Nanobody design against a DUF6664 domain-containing protein from Eubacteriales

The site on this protein is a largely helical surface where glutamates, lysines and an arginine lie among tyrosines, methionines and leucines. A nanobody must cover the nonpolar patches without stranding the neighboring charges, which need either water or a partner. The structures and binding outcomes described here are all computed, and none has been measured.

Target sequence: MKNDLFTDLPQRIEGNYPKLENEMLLELRKKDKDYEQIHEQFYTMEEQYPFIMEVIEGKGPVALTEEEHAILREYLALYRKMDTKEHIHIYFRGHTDALAYLKKTGMV

Starting nanobody sequence: QVQLQESGGGLVQAGGSLRLSCAASGRTEFVDAMGWFRQAPGKEREFVAAIRLYGRLSKYVDSVKGRFTISRDNSKNTVYLEMNSLKPEDTAVYYCGAAHRMRFGGSNAEHYVYWGQGTQVTVSS

Predicted structure:
Amino acid sequence: MKNDLFTDLPQRIEGNYPKLENEMLLELRKKDKDYEQIHEQFYTMEEQYPFIMEVIEGKGPVALTEEEHAILREYLALYRKMDTKEHIHIYFRGHTDALAYLKKTGMV
Amino acid sequence: QVQLQESGGGLVQAGGSLRLSCAASGRTEFVDAMGWFRQAPGKEREFVAAIRLYGRLSKYVDSVKGRFTISRDNSKNTVYLEMNSLKPEDTAVYYCGAAHRMRFGGSNAEHYVYWGQGTQVTVSS
Repeated sequence: MKNDLFTDLPQRIEGNYPKLENEMLLELRKKDKDYEQIHEQFYTMEEQYPFIMEVIEGKGPVALTEEEHAILREYLALYRKMDTKEHIHIYFRGHTDALAYLKKTGMV
Repeated sequence: QVQLQESGGGLVQAGGSLRLSCAASGRTEFVDAMGWFRQAPGKEREFVAAIRLYGRLSKYVDSVKGRFTISRDNSKNTVYLEMNSLKPEDTAVYYCGAAHRMRFGGSNAEHYVYWGQGTQVTVSS
């Protein structure tokens, strides 16, 4: 019985993960100014260049000019930068949360 | 934690109009998108419309294009669904969802982490 919380922890995380992820990413957005700037640039590009969403979610083929292709690559580079910061933050939180959990249960 | 509260549902004749509202409260400062989904009895929840809270990019399911308009008031954290030319097949419980990260689209319910309790829309013949 002493380790029941630990043995079912994966199921508890899976059942609550969207909310947990939301809180972790909100934390990142509050503390990382560079992340927020990239986030704002990303959505600003979507508004400035409607062809981006036509390519991704539109119904027909979209022919891109050389300039539009370069813009799309910049847009995807912003996506990747945000994604990397998010993954690093979540990965680190997994380690610190696990340690805090073990300390609370008396296992370390 | 974000709380969502829908309003504006009701009974309306076919061809009529309704305006739904969804007010967000709580930790709303980093919500990226809000959307409307609907569920008729015996059916799965269906995407209706979504809007980004940065810019004015919006997306609709084909069956409501030209009839429904989603809009927002970021100063109040409120999203609206203006429903015109209503049909009996629009009858459903309408749910408002919110997402903290929405890279593309907004039509996938799995990406919405906060939900309201729903508001009934009934369109009679």

Residues are numbered sequentially along each chain, without an antibody numbering scheme. Edits are always to the binder, and each design is made from and compared with the incumbent, the best design so far.

The first design carries H100L and F104L in CDR3. Binder H100 rests against target N22, while binder F104 nestles among target I56, Y75 and Y79. Predicted affinity decreases, and the starting sequence remains the incumbent. No reliable binding mode emerges. Both edits trade a flat ring for a branched aliphatic group, which may fit less well, but their effects cannot be separated here.

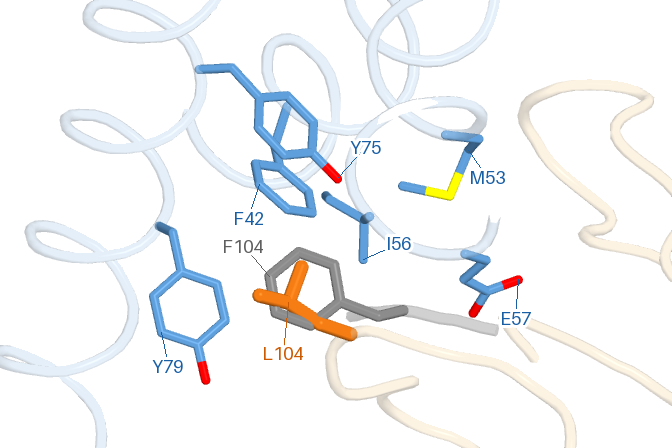
F104L beside target I56, Y75 and Y79, with the old side chain gray, the new one orange and target residues blue. The close-ups each come from a single predicted structure, whose polar contacts are dashed; the text follows the consensus of the predictions, so the two can differ.

The next design combines R27S in CDR1 with R101K and V113A in CDR3. Binder R27 sits near the like charge of target K30, binder R101 lies on target L25 and forms a salt bridge with E86, and binder V113 contacts target P18 and N22. Predicted affinity increases, and all three edits are carried forward. The serine only grazes target L26 and K30, the lysine preserves the arginine's contacts, and the alanine still meets target N22. Relief of charge repulsion is a plausible cause, although no edit is tested alone.

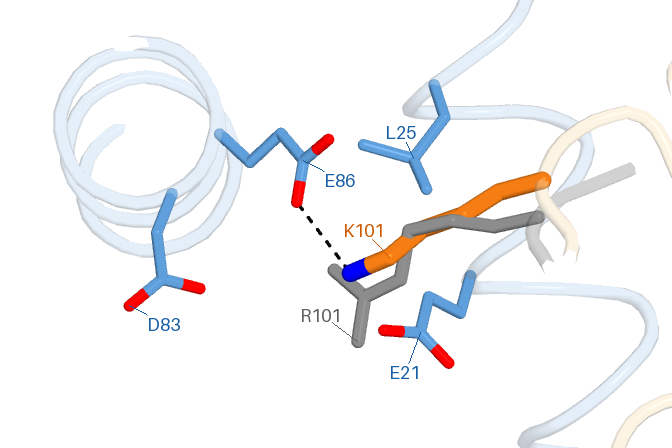
R101K with target E21, L25, D83 and E86.

F30G in CDR1 is then paired with G55T in CDR2. Binder F30 lies across target L26, R29, K30 and E36, and its backbone hydrogen-bonds to R29; binder G55 just brushes target E47. The pair decreases predicted affinity and is dropped. The complex cannot be placed with confidence. Losing the phenyl ring could be responsible, but so could crowding by the threonine.

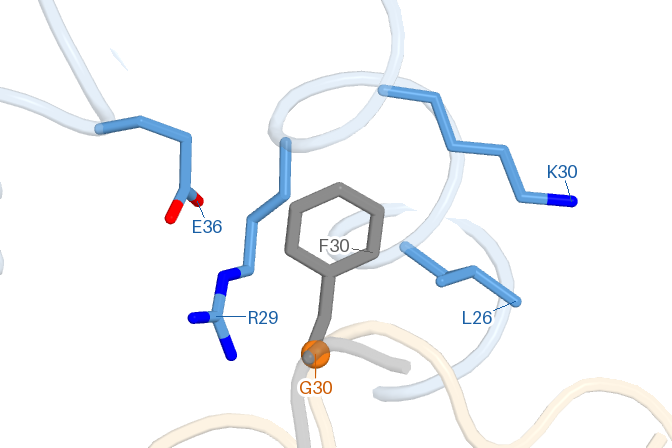
F30G overlaid on the earlier design's pose, with target L26, R29, K30 and E36.

F30V alone puts a small, branched hydrocarbon in place of the ring that spans target L26, R29, K30 and E36. Predicted affinity decreases, leaving the incumbent unchanged. No dependable pose is found. Valine is probably too short to cover the leucine and the aliphatic stems of the charged residues, so nonpolar character alone seems insufficient.

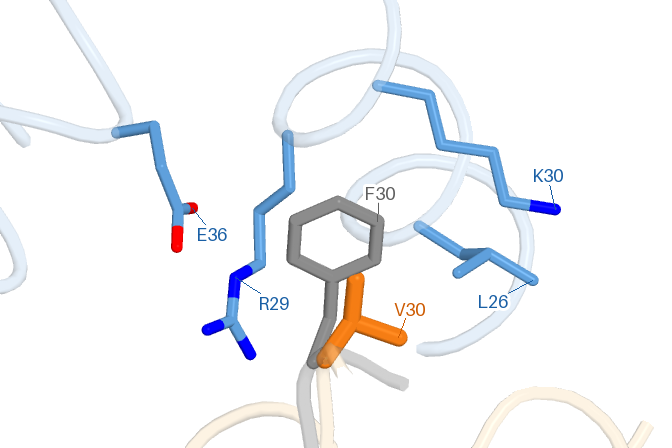
F30V with target L26, R29, K30 and E36.

F30G by itself removes the side chain from that same target patch. Here too predicted affinity decreases, the placement is uncertain, and the phenylalanine stays. Glycine offers no packing surface and may loosen CDR1, so this edit could account for the earlier pair's decline.

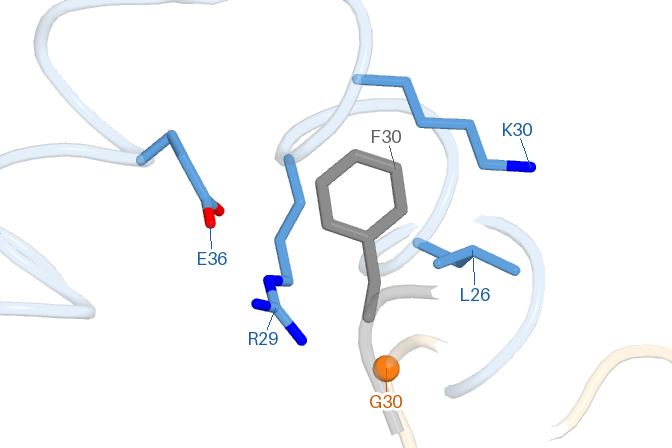
F30G with target L26, R29, K30 and E36.

G55T is next made singly, at the CDR2 glycine that skims target E47. Predicted affinity increases, and this design becomes the incumbent. Binder T55 sits against target Y43, E46 and E47 and hydrogen-bonds to E46. Elsewhere, binder L57 packs against target M53, binder K101 gains a salt bridge to target D83, and binder K65 approaches the like charge of target K59. Threonine likely fills an empty space while offering a hydroxyl to an acidic neighbor, a benefit hidden when F30G accompanied it.

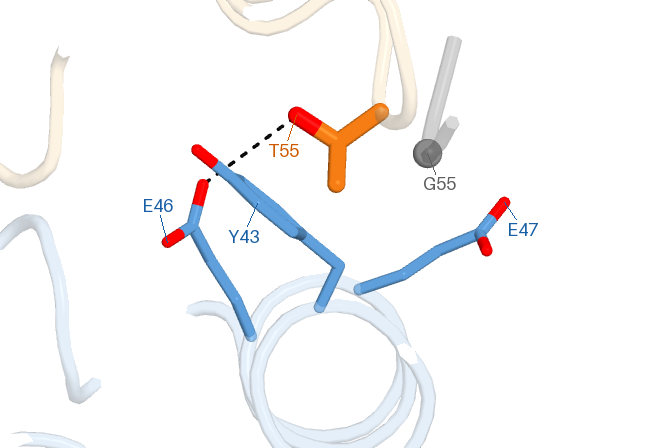
G55T with target Y43, E46 and E47.

A99L enlarges a CDR3 alanine that makes only slight contact with target N22. Predicted affinity decreases sharply, and the edit is discarded. With no credible pose, the reason is conjecture: leucine may be too bulky for the base of the loop, and it cannot hydrogen-bond through its side chain to the asparagine.

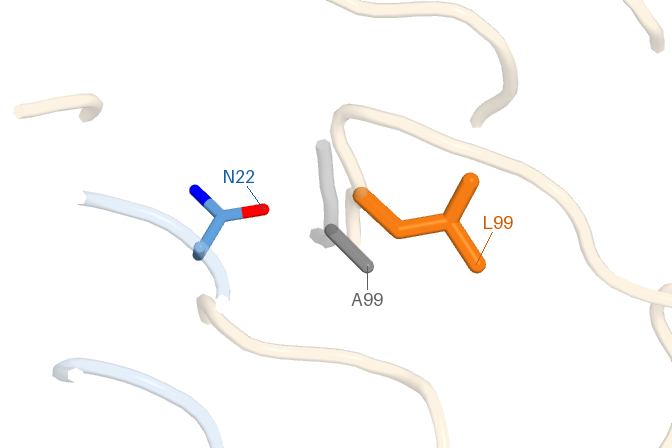
A99L with target N22.

G105V and G106L replace adjacent CDR3 glycines. The backbone of binder G105 hydrogen-bonds to target E57, whereas binder G106 has no consistent partner. The result is a decrease in predicted affinity, so the incumbent stands. The valine scarcely reaches target E57, and the leucine takes over the backbone bond and packs there. Binder Q1 gains contact with target E23 and binder R52 with target E57, but binder T55 loses its packing on target E46 and binder F104 on target M53. The loop appears to shift, perhaps because valine restricts a turn that glycine allows.

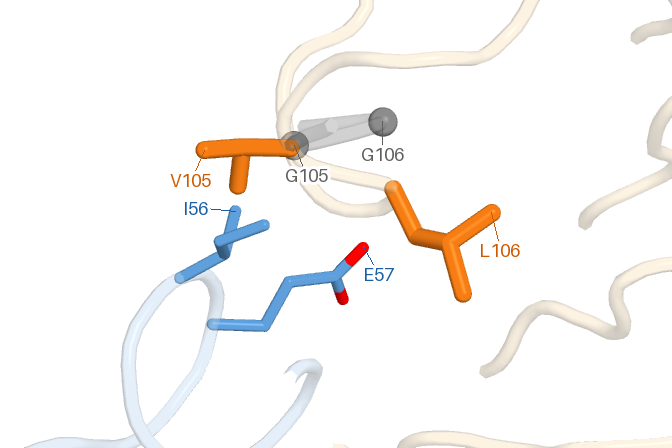
G105V and G106L with target I56 and E57.

Another design joins F30G to the CDR2 edit S58T. Binder F30 covers the patch around target L26 and R29, and binder S58 makes no lasting target contact. Predicted affinity decreases steeply, and neither edit is kept. The binding mode is unresolved. Since F30G is unfavorable alone, little can be inferred about S58T.

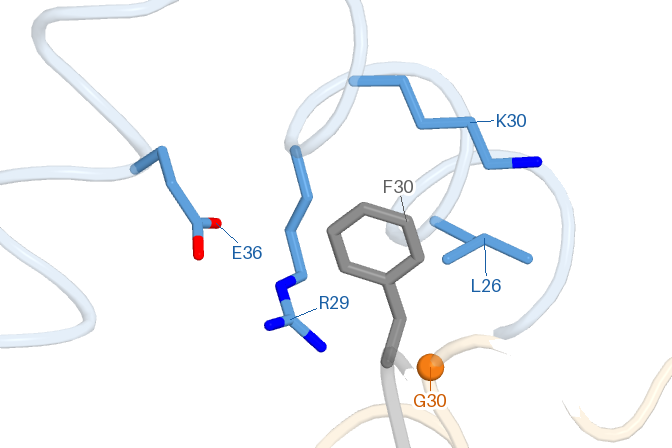
F30G with target L26, R29, K30 and E36.

S27R, L57V and G105V alter all three CDRs. In the incumbent, binder S27 touches target L26, binder L57 lies against target E46 and M53, and binder G105 makes its backbone bond to target E57. A large decrease in predicted affinity follows, and the set is rejected. No trustworthy pose results. Restored repulsion near target K30, a shorter reach toward target M53 and a stiffer CDR3 could each contribute.

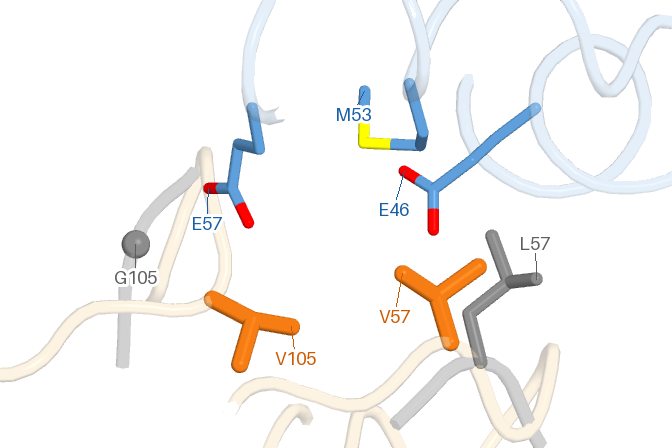
L57V and G105V with target E46, M53 and E57.

T55D comes together with the CDR3 edit M102F. Binder T55 contacts target Y43, E46 and E47, with a hydrogen bond to E46, while binder M102 lightly touches target Y43. Predicted affinity decreases markedly, and the incumbent is retained. The modelled complex is unreliable. Aspartate would put a negative charge beside glutamates, and a rigid ring might not fit where flexible methionine does, but the blame cannot be assigned.

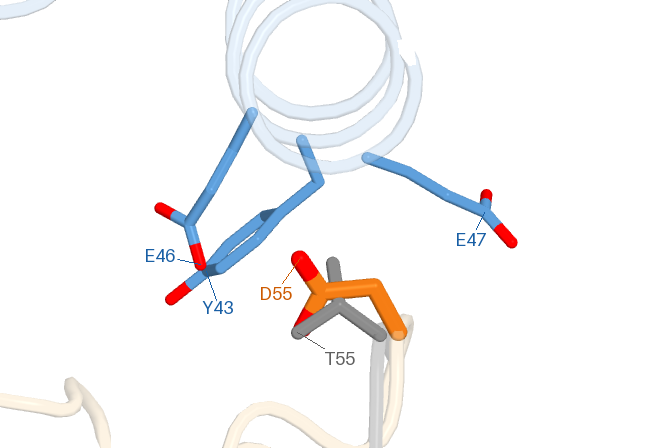
T55D overlaid on the earlier design's pose, with target Y43, E46 and E47.

F104L is now made alone. In this incumbent, binder F104 occupies a hydrophobic pocket lined by target F42, M53, I56, Y75 and Y79. The edit greatly decreases predicted affinity and is set aside. The leucine retains packing only on target I56, and binder K101 loses its salt bridge to target D83. In this loop, the smaller side chain apparently sits too shallowly to fill the pocket.

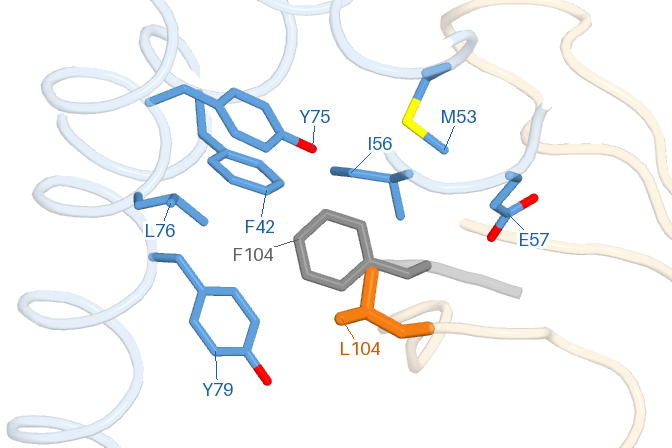
F104L with target F42, M53, I56, Y75 and Y79.

The following design couples F104L, at the same pocket, with G106L, at the glycine lacking a stable target partner. Predicted affinity increases, and both leucines enter the incumbent. Binder L104 now reaches target F42, I56, Y75, L76 and Y79, while binder L106 covers target M53 and bonds through its backbone to E57. Binder K101 gains a salt bridge to target E21 and a backbone bond to N22. Losses include the salt bridge from binder D32 to target R29 and the packing of binder T55 on target E46, but the unfavorable approach of binder K65 to target K59 also disappears. Comparison with F104L alone shows that G106L rescues it, perhaps by seating the loop so that L104 enters more deeply. G106L gave no net gain alongside G105V, so its value seems to depend on its neighbors.

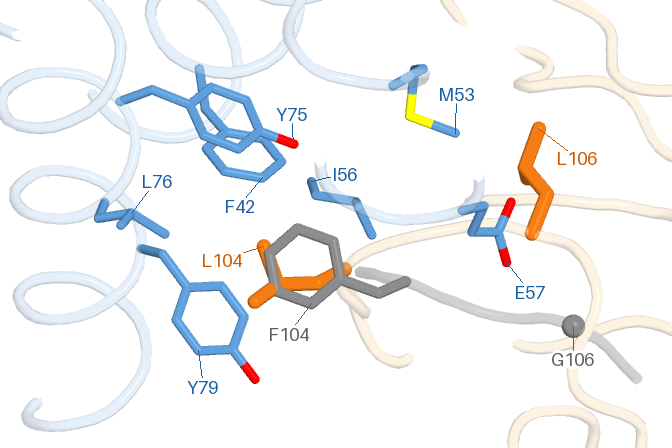
F104L and G106L with target F42, M53, I56, E57, Y75, L76 and Y79.

A99T and N108G change CDR3 residues with marginal contacts, to target N22 and E57 respectively. Together they increase predicted affinity and are adopted. Binder T99 hydrogen-bonds to target N22, while binder G108 remains peripheral. Binder D32 and Y54 give up contacts with target H39, and binder K101 loses its backbone bond to target N22. A compact hydroxyl-bearing side chain may suit the asparagine where leucine did not, though added flexibility from the glycine could also matter.

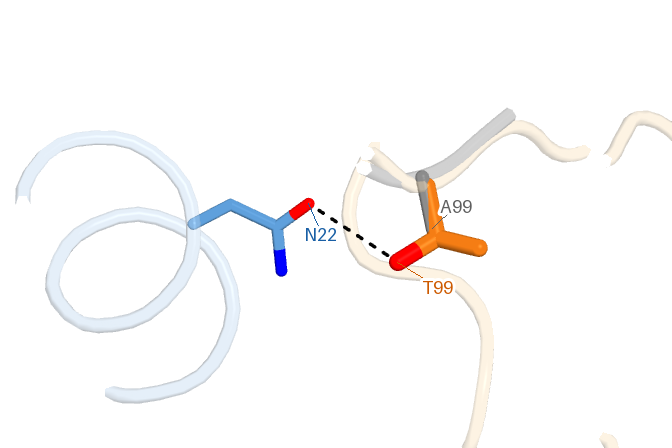
A99T with target N22.

F30Q is combined with L106F. Binder F30 still spans target L26, R29, K30 and E36, and binder L106 contacts target M53 and E57. Predicted affinity decreases substantially, and both edits are abandoned. The new phenylalanine keeps the leucine's contacts, but the glutamine moves toward target N22 and L25 while hydrogen-bonding to R29. Binder E29 moves onto target L26 and R29, and binder H100 meets target P18. Hydrogen bonds from binder T99 and H100 to target N22, and from binder Q1 to target E23, are lost. This rearrangement and the earlier edits at position 30 point to F30Q, without clearing L106F.

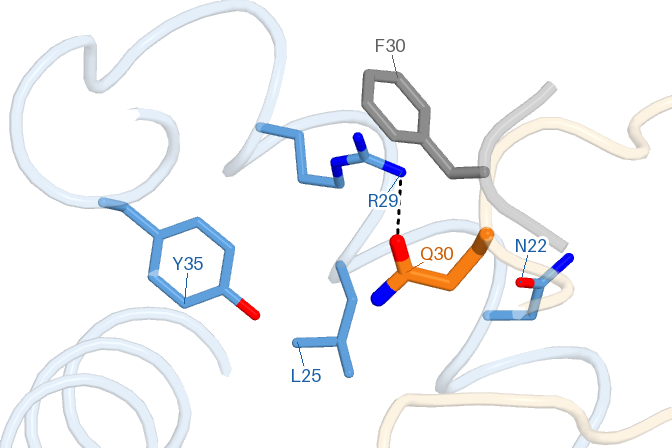
F30Q with target N22, L25, R29 and Y35, the old binder overlaid on the new pose.

R52S in CDR2 is made with S107H and A113M in CDR3. Binder R52 lies on target Y43 and forms a salt bridge with E46, binder S107 hydrogen-bonds to target E57 through backbone and side chain, and binder A113 fits against target P18 and N22. Predicted affinity decreases strongly, so the incumbent holds. No convincing pose is obtained. Removing a charge pair and enlarging two small contact residues are all plausible liabilities.

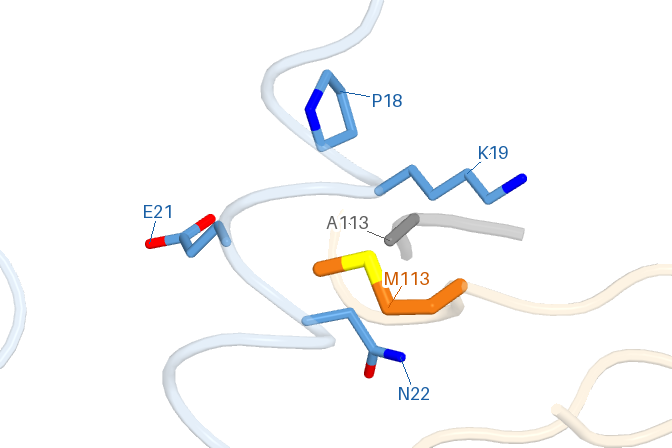
A113M with target P18, K19, E21 and N22.

H100N and A113H both lie in CDR3. Binder H100 packs against target N22 and L26 and makes a backbone bond to N22, and binder A113 adjoins target P18 and N22. The decrease in predicted affinity is large, and neither edit is retained. The asparagine hydrogen-bonds to both backbone and side chain of target N22 but no longer reaches L26, and the new histidine touches only target P18. Binder Q1, F30 and D62 also lose contacts with target E23, E36 and K59, respectively. The added polar bonding evidently fails to offset lost packing, possibly because bulk at position 113 displaces the binder.

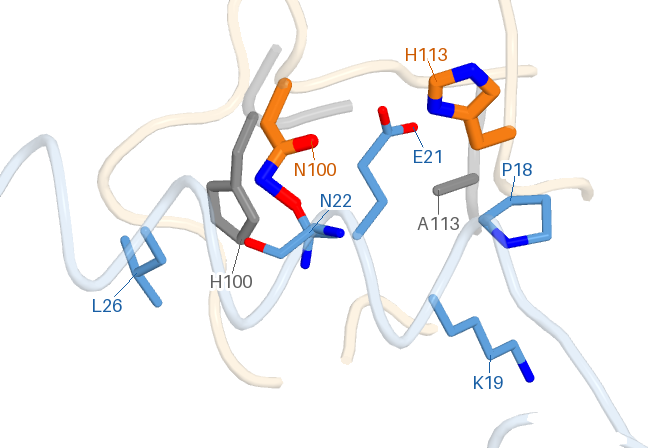
H100N and A113H with target P18, N22 and L26.

The best design overall carries R27S, G55T, A99T, R101K, F104L, G106L, N108G and V113A. Its predicted affinity is far higher than that of the start, and its interface is modelled with confidence.

Final nanobody sequence: QVQLQESGGGLVQAGGSLRLSCAASGSTEFVDAMGWFRQAPGKEREFVAAIRLYTRLSKYVDSVKGRFTISRDNSKNTVYLEMNSLKPEDTAVYYCGATHKMRLGLSGAEHYAYWGQGTQVTVSS

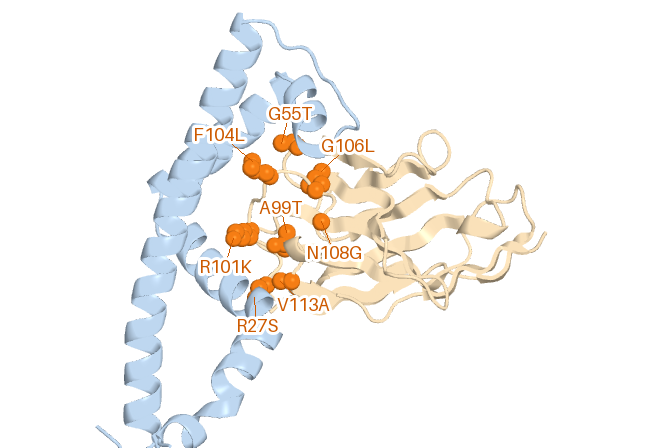
The whole final complex, with the target pale blue, the binder pale orange and side chains that differ from the start as orange spheres.

The predictions favor a binder with two hydrophobic anchors. One is phenylalanine at binder position 30, lying across target L26, R29, K30 and E36. The other is the CDR3 tip, where binder L104 fills the pocket around target I56, Y75 and Y79, provided that binder L106 accompanies it on target M53. Nearby, binder M102 packs against target H39, F42, Y43 and M82. Threonine is favored at binder position 55, beside target Y43 and E47. The best model also uses binder T99, H100 and a small residue at 113 around target N22, and binder S107 at target E57. Its salt bridges join binder R52, K101 and D62 to target E46, E21 and K59, respectively, although their individual worth is untested.

The predictions most directly disfavor shrinking binder F30, placing leucine at 99 and making F104L without support. On the weaker evidence of combined edits, they also argue against a polar residue at binder position 30, positive charge at 27, negative charge at 55, valine at 105 and bulk at 113.